# Nanobody substitutions on a Tudor domain surface

The nanobody covers a patch of strands and adjoining loops on a bacterial Tudor domain-containing protein. The patch offers a tryptophan, several valines and alanines, and a scattering of polar and charged groups.

Target sequence: MPNVGDRVLAQWPQEKNWWYPGVIVTEGGGMCEVQFDDGDRATLKTDQARPLAISIGDRVYCRWKGGGAYYPGKIANVVGAAIWVDYDDGDHEVTSIGLIRVNVNEQ

Starting nanobody: QVQLQESGGGLVQPGGSLRLSCAASGSDFIFDIMGWYRQDPGKGRELVALITSGGSTRYAGSVKGRFTISRDNAKNTVYLEMSSLKPEDTAVYYCNAIREVTGYGIEHFWGQGTQVTVSS

Predicted structure:
């Protein structure tokens, strides 16, 4: 059951295969409202959000240097909100967990 | 105000060794990640080594086996011990420190850089 204040990965309503980081801001009646890290907000069914749990080796898509485009990579380490991302093209960086998204079909 | 101060750079012959230090001042917290980057003329800044507050490390492939990163959390200091130095290690070496600011935000701090020159 999601609680207010929980860090989540949540589905953006128009992008059913892509889940983005956010925080639960209200909940009840099988629904929750998520404030996404990018500033957007949406009301979702509770099964459209899950705990933000990122581990070494996880497949992610991350905004290189905070830019507008997402690139495929893998998590090499997690320290609080800081993540180490090894991109598939050989680039790497330490960046914010708020800059990722995950594909539901690759879970 | 957080300030990072590098020391230990200089001129060294190929095959030689140097030890870089970077002390953080102006903070009452332990950084989540500390590390070293380098930049030489005509290239972008590249990662050399990282170390977490818990001691996990990562190295660039070009320095693995030759460089060792360590930190002293009590002194808020990170070290880079460089051995078997090569002319291609010539660069300005920058200290980097990272902390979590919010549940998803991070803040980078950078030193002014210290020159390492390996004579060829």
């Amino acid at each position: 059951m999601p609680n207010v204040g929980d860090r989540v990965l949540a589905q953006w309503p128009q992008e059913k295969n892509w889940w983005y980081p956010g925080v639960i801001v209200t909940e009840g009646g099988g629904m929750c409202e998520v404030q996404f890290d990018d500033g957007d907000r949406a009301t979702l069914k509770t099964d459209q959000a899950r705990p933000l749990a990122i581990s070494i080796g996880d497949r992610v898509y991350c905004r290189w240097k905070g830019g507008g485009a997402y690139y495929p990579g893998k998590i090499a380490n997690v320290v609080g909100a800081a993540i180490w991302v090894d991109y598939d093209d050989g680039d790497h960086e330490v960046t914010s967990i708020g800059l990722i998204r995950v594909n539901v079909n690759e879970q | 105000q957080v300030q990072l101060q590098e020391s230990g750079g200089g001129l060294v012959q190929p095959g030689g060794s140097l030890r870089l230090s970077c002390a953080a001042s102006g903070s009452d917290f332990i950084f989540d990640i500390m590390g070293w980057y380098r930049q030489d003329p005509g290239k972008g800044r590249e990662l050399v080594a990282l170390i977490t507050s818990g001691g996990s490390t990562r190295y660039a492939g070009s320095v693995k086996g030759r460089f060792t990163i360590s930190r002293d959390n009590a002194k808020n200091t990170v070290y880079l011990e460089m051995s078997s130095l090569k002319p291609e290690d010539t660069a300005v070496y920058y200290c980097n420190a990272i902390r979590e600011v919010t549940g998803y935000g991070i803040e980078h701090f950078w030193g002014q850089g210290t020159q390492v020159t390996v004579s060829s």

All structures and effects here come from a prediction model rather than measurement, and real binding may differ. Numbering is sequential along each chain, not an antibody scheme, and residues are the binder's unless marked as the target's.

At the start, Ile33 in CDR1 and Leu50, Thr52 and Arg58 in CDR2 gather around target Trp84. CDR3 lies over target Ala81, Ala82 and Val94 to Ser96, reaching target Arg7 and Asp37. Each mutant is built on the running best, and its substitutions carry forward only if it improves on that design.

## Around the target's tryptophan and nearby loops

Per the model, binding after D32G/G105Q moves sharply upward from the start. Before and after, CDR1 position 32 only grazes target Val79, and CDR3 position 105 only grazes target Ala81 and Ser96. The contacts neither explain the gain nor single out one substitution. Both enter the running best.

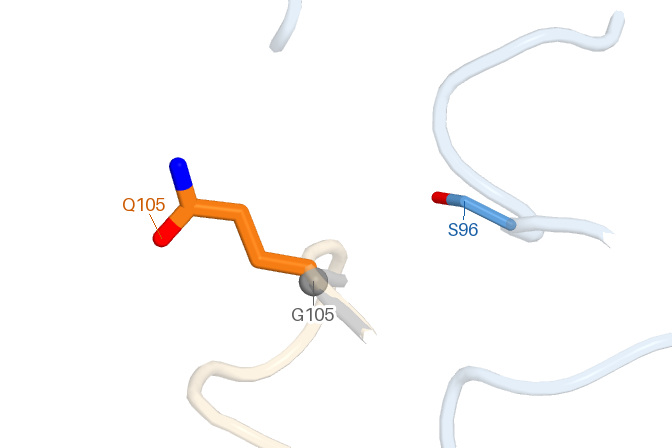
G105Q beside target Ser96, with the old residue in gray, the new one in orange and the target in blue. Dashes in these pictures mark polar contacts in a single prediction; the text follows the consensus of the predictions, so the two can differ.

The G32S/R58G/E100K mutant is predicted to grip far less tightly, and has no reliable pose. Arg58 had packed against target Trp84 and formed a salt bridge with target Asp86, while Glu100 hydrogen-bonded to the backbone of target Ala81. Glycine and lysine plausibly forfeit those interactions, though the blame cannot be divided.

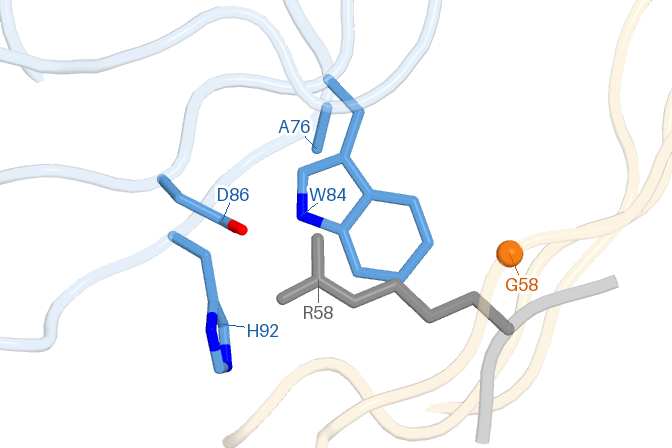
R58G with target Ala76, Trp84, Asp86 and His92.

Think of G32R/L50M as a downgrade to predicted binding. Arg32 now rests on target Val79, Met50 adds target Asn77, and framework Leu47 gains contacts too. However, Ile33 and Thr52 both lose target Trp84, which may outweigh the additions.

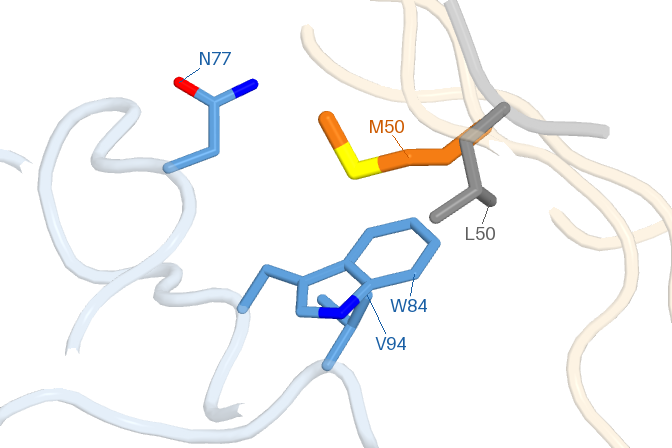
L50M with target Asn77, Trp84 and Val94.

## The CDR3 tip and its neighbours

With I33R/Y104F/I106V, modelled binding falls steeply and the binder cannot be placed with confidence. Ile33 had sat on target Val79 and Trp84, a hydrophobic spot that probably suits a charge poorly. Valine also shortens the side chain that covered target Ala81, Ala82, Thr95 and Ser96.

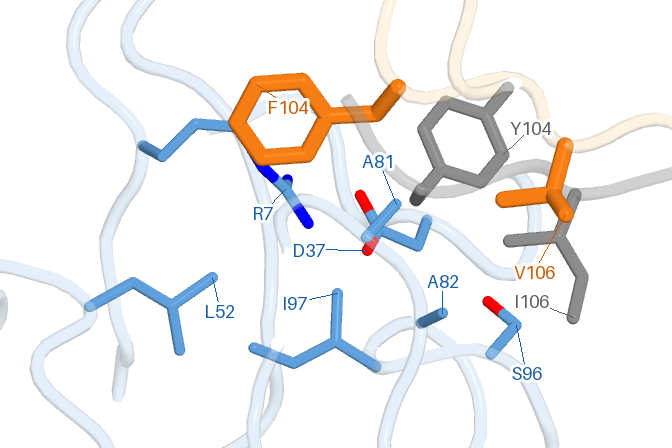
Y104F/I106V laid onto the earlier pose, near target Arg7, Asp37, Ala81 and Ser96.

The Y104T form is expected to hold the target less tightly. Threonine keeps tyrosine's contact with target Asp37 and its backbone hydrogen bond to target Ser96, and even adds target Arg7. The contacts leave this loss unexplained.

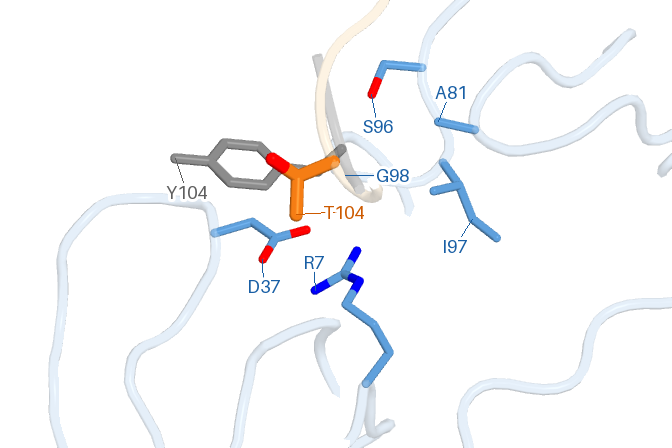
Y104T with target Arg7, Asp37 and Ser96.

Count Y104F as neutral for predicted binding. Phenylalanine still meets target Asp37, and the backbone still bonds to target Ser96, so the tyrosine hydroxyl appears dispensable. This suggests that the trouble in I33R/Y104F/I106V involves the other substitutions.

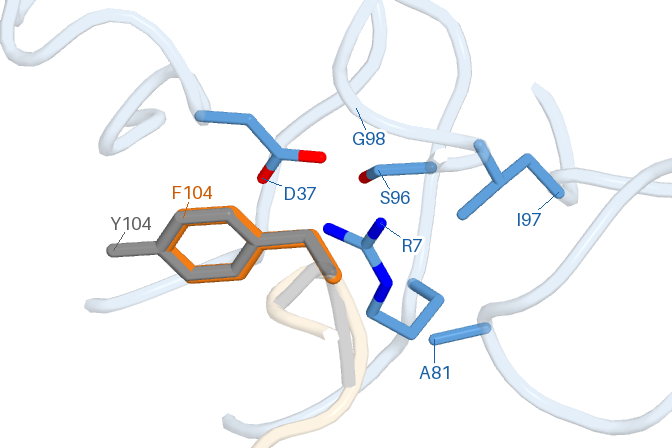
Y104F with target Arg7, Asp37 and Ser96.

Computed binding after G103N/Y104L drops a long way, leaving no dependable pose. Gly103 and Tyr104 had made backbone hydrogen bonds to target Arg7 and Ser96, respectively. The new pair may disturb the loop shape that presents those bonds.

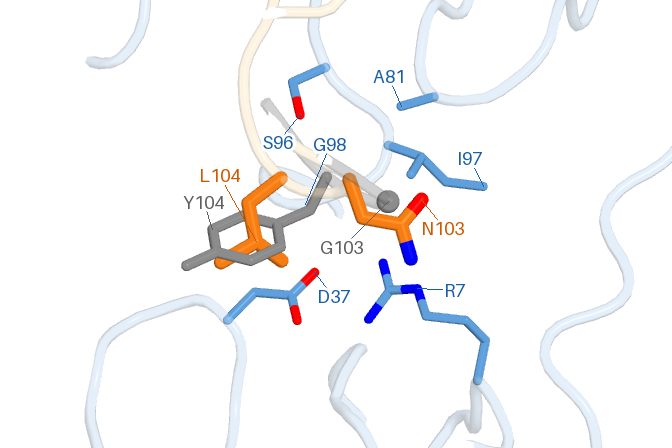
G103N/Y104L near target Arg7, Asp37 and Ser96.

## CDR1 and CDR2 over the strands

The G32R/L50E mutant is predicted to grip much more weakly, and its placement is uncertain. Leu50 had lain against target Trp84. G32R also appears in the milder loss with Met50, so suspicion falls on glutamate, whose carboxylate is costly to bury against an aromatic ring.

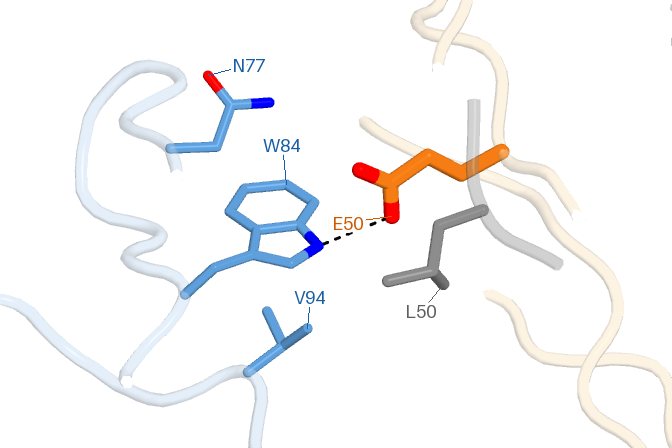
L50E with target Asn77, Trp84 and Val94.

Think of T52S as making little difference to modelled binding. Without threonine's methyl group, the residue leaves target Trp84 and merely brushes target Val79. That packing apparently contributes little by itself, and the running best retains Thr52.

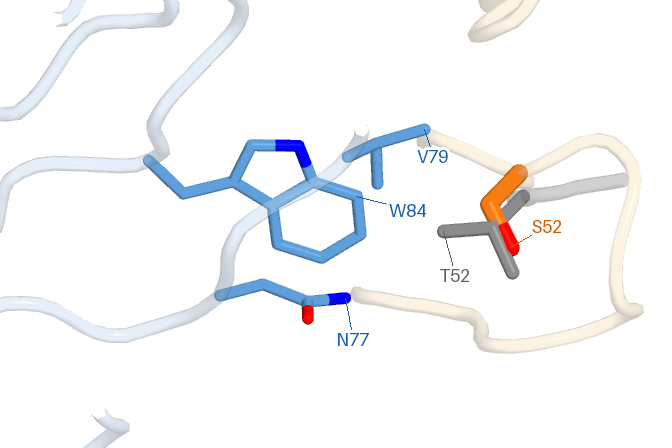
T52S with target Asn77, Val79 and Trp84.

Per the model, L50Y/S56L sends binding far downward, with no trustworthy pose. Leu50 had packed against target Trp84, while Ser56 only skimmed that ring and target Asn77. Enlarging both side chains may overcrowd this part of CDR2.

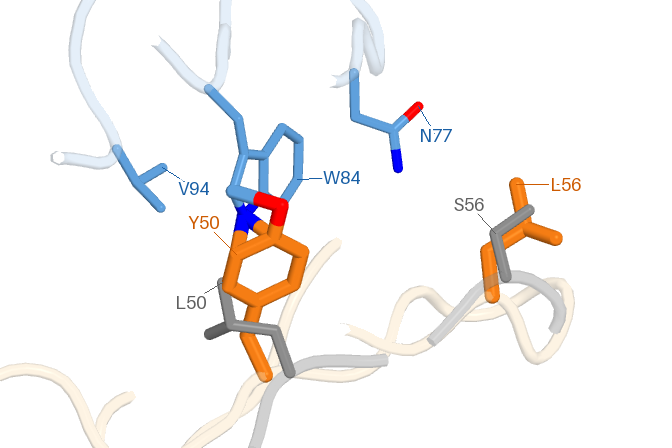
L50Y/S56L with target Asn77, Trp84 and Val94.

The G32S/I33Y/Y104D form is expected to grip about as tightly as the running best. Ser32 settles on target Val79, Tyr33 adds target Val94 and a hydrogen bond to the backbone of target Ala82, and Asp104 forms a salt bridge with target Arg7. Meanwhile Thr52 loses target Trp84, and Ile106 trades target Ala81 for target Val94. Gains and costs may cancel, and nothing carries forward.

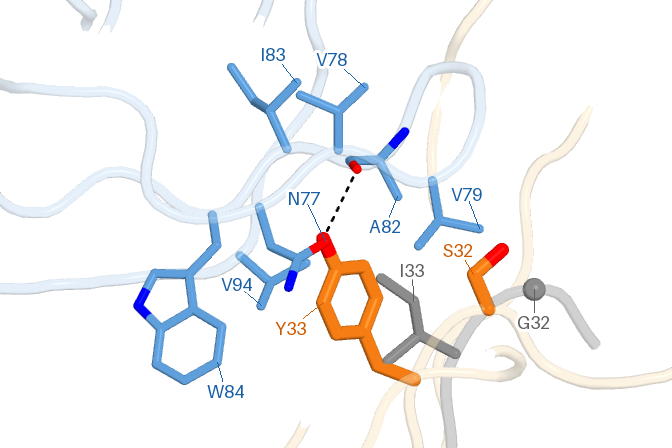
G32S/I33Y with target Val79, Ala82, Trp84 and Val94.

## Facing the target's Arg7 and Asp37

Think of G103D as an upgrade to predicted binding. Glycine's backbone hydrogen bond to target Arg7 gives way to aspartate packing against that residue. A negative charge near arginine is a plausible benefit, although no salt bridge appears in this pose. Asp103 joins the running best.

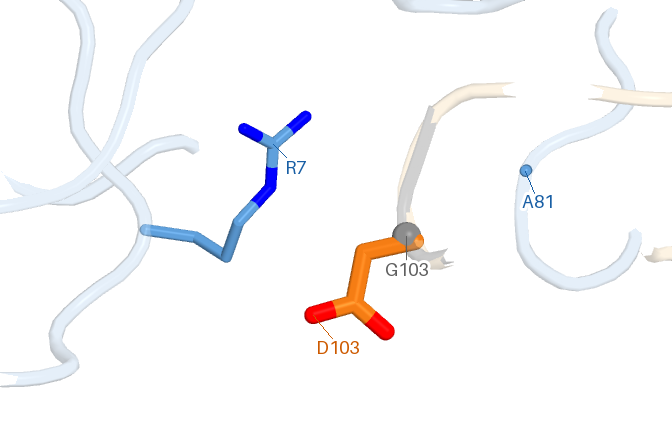
G103D with target Arg7 and Ala81.

Modelled binding moves upward with I33V/Y104A. Val33 keeps target Val79 but lets go of target Trp84. Ala104 still touches target Asp37, and its backbone hydrogen bond switches from target Ser96 to the backbone of target Gly98. Asp103 gains a salt bridge and a backbone hydrogen bond with target Arg7, suggesting that the tip reseats. Both substitutions are kept.

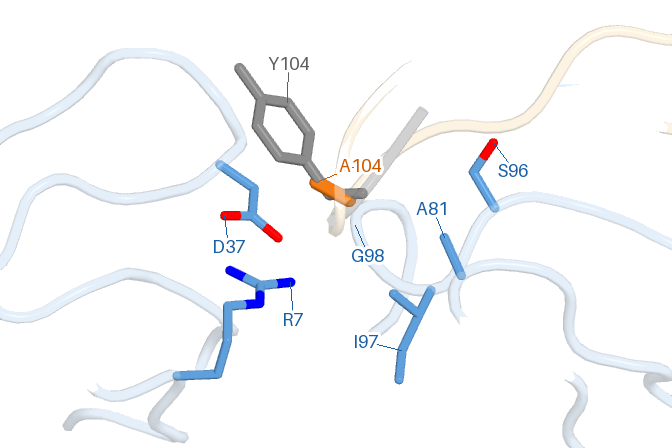
Y104A with target Arg7, Asp37, Ser96 and Gly98.

The R58N/D103P/H108Q mutant is predicted to grip more tightly. Position 58 exchanges target Trp84 and the salt bridge to target Asp86 for a hydrogen bond to target Asn77. Pro103 loses the salt bridge to target Arg7 but keeps the backbone bond, perhaps stiffening the loop. Gln108 preserves histidine's bond to the backbone of target Val94, without its packing.

Around target Trp84, Val33 and Leu47 gain packing and framework Tyr37 gains a hydrogen bond, while Thr52 withdraws. No single substitution can take the credit, and all three carry forward.

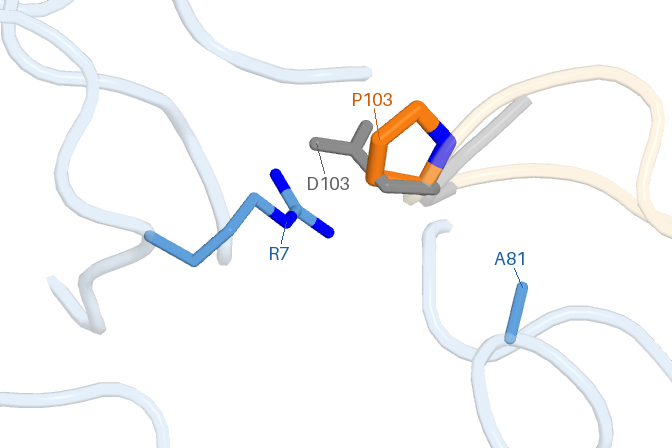
D103P with target Arg7 and Ala81.

Read P103G/A104Y/Q105L as a step down in computed binding. Gly103 lacks proline's backbone bond to target Arg7, and Leu47 slips off target Trp84. Tyr104 keeps the bond to target Gly98, while Leu105, like glutamine, hardly meets the target. A looser tip is one possible cause.

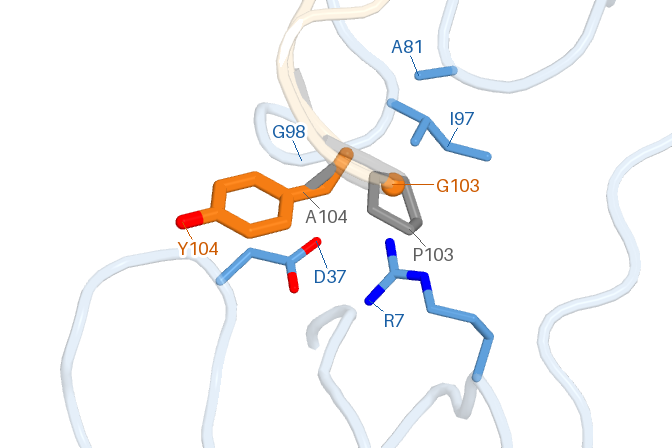
P103G/A104Y with target Arg7, Asp37 and Gly98.

## CDR1 and CDR3 across the patch

Per the model, binding after V33I moves downward. Isoleucine touches target Val79 and Trp84 just as valine does, but Leu47 loses target Trp84, and Leu50 and Asn58 both lose target Asn77. The extra carbon may nudge the binder out of position, and a new backbone bond from Arg45 to target His92 does not appear to compensate.

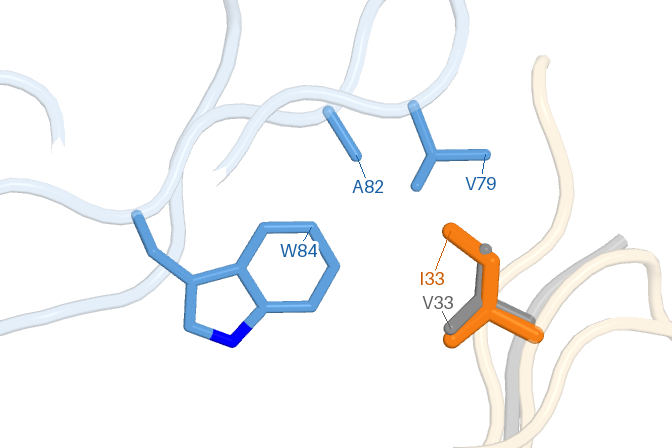
V33I with target Val79, Ala82 and Trp84.

The E100V/Q105Y form is expected to hold far less tightly, and no convincing pose emerges. Valine's side chain cannot reproduce the hydrogen bond from Glu100 to the backbone of target Ala81. Tyrosine also adds bulk where Gln105 only brushed target Ala81 and Ser96, so either change could contribute.

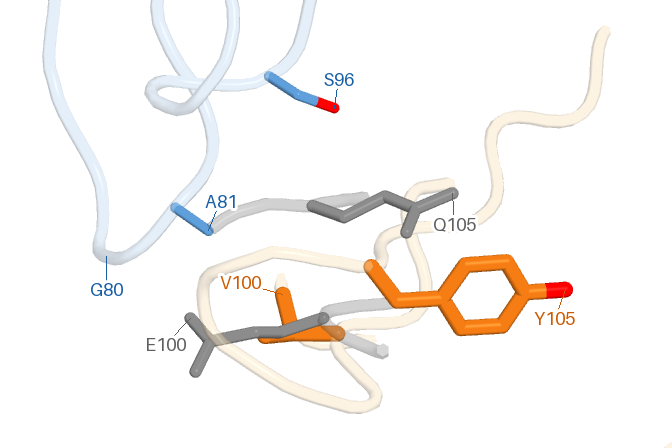
E100V/Q105Y laid onto the earlier pose, with target Gly80, Ala81 and Ser96.

Think of A104Y as a downgrade in the prediction. Both residues touch target Asp37 and pair with the backbone of target Gly98, so the contacts offer no reason. The single substitution does show that the model prefers alanine to tyrosine in this background.

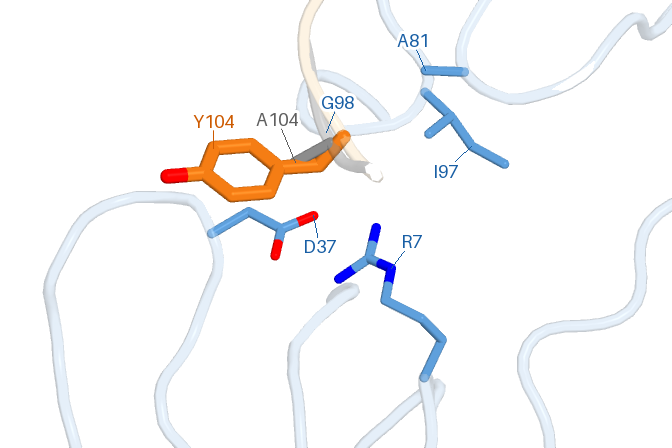
A104Y with target Arg7, Asp37 and Gly98.

Predicted binding after I98M/I106F falls sharply, and the pose shifts. Ile106 had covered target Ala81, Ala82, Thr95 and Ser96, with a backbone bond to the last; Phe106 lands on target Asn77 and Trp84 instead. Met98 adds target Val79 to isoleucine's contacts, but Tyr37 and Leu47 lose target Trp84. The new side chains probably fit the original seat poorly.

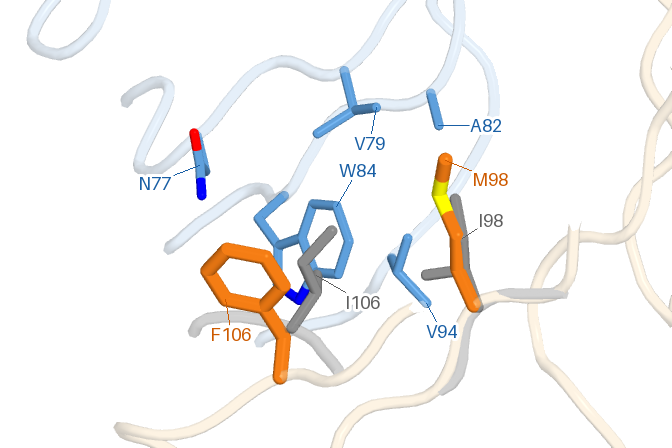
I98M/I106F with the old binder laid onto the new pose, near target Asn77, Val79 and Trp84.

## The interface as a whole

The best design carries D32G/I33V/R58N/G103P/Y104A/G105Q/H108Q. It is predicted to bind far better than the start, with a confidently modelled interface.

Final nanobody: QVQLQESGGGLVQPGGSLRLSCAASGSDFIFGVMGWYRQDPGKGRELVALITSGGSTNYAGSVKGRFTISRDNAKNTVYLEMSSLKPEDTAVYYCNAIREVTPAQIEQFWGQGTQVTVSS

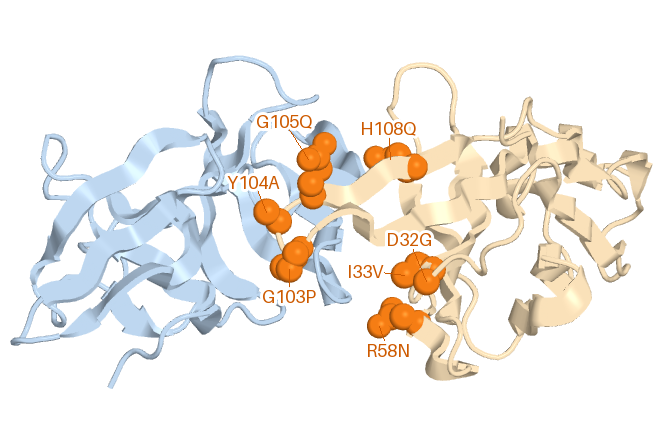
The final complex, with the target pale blue, the binder pale orange and side chains that differ from the start as orange spheres.

The predictions favor moderately sized aliphatic side chains around target Trp84: Val33, Leu47, Leu50 and Ile98. Hydrogen bonds complete that cluster, from Tyr37 to the tryptophan and from Asn58 to target Asn77.

Along CDR3, they favor Ile106 on the target's alanines and a series of hydrogen bonds involving backbone. The polar Glu100 and Gln108 reach the main chain of target Ala81 and Val94, while compact Pro103 and Ala104 present their own backbone to target Arg7 and Gly98.

They disfavor isoleucine at 33 and tyrosine at 104 in the final background. Charge at 33 or 50, aromatic bulk at 50 or 106, and replacement of Glu100 also look best avoided, though that evidence comes only from combined substitutions. On this surface, the model appears to reward fit more than extra contacts or salt bridges.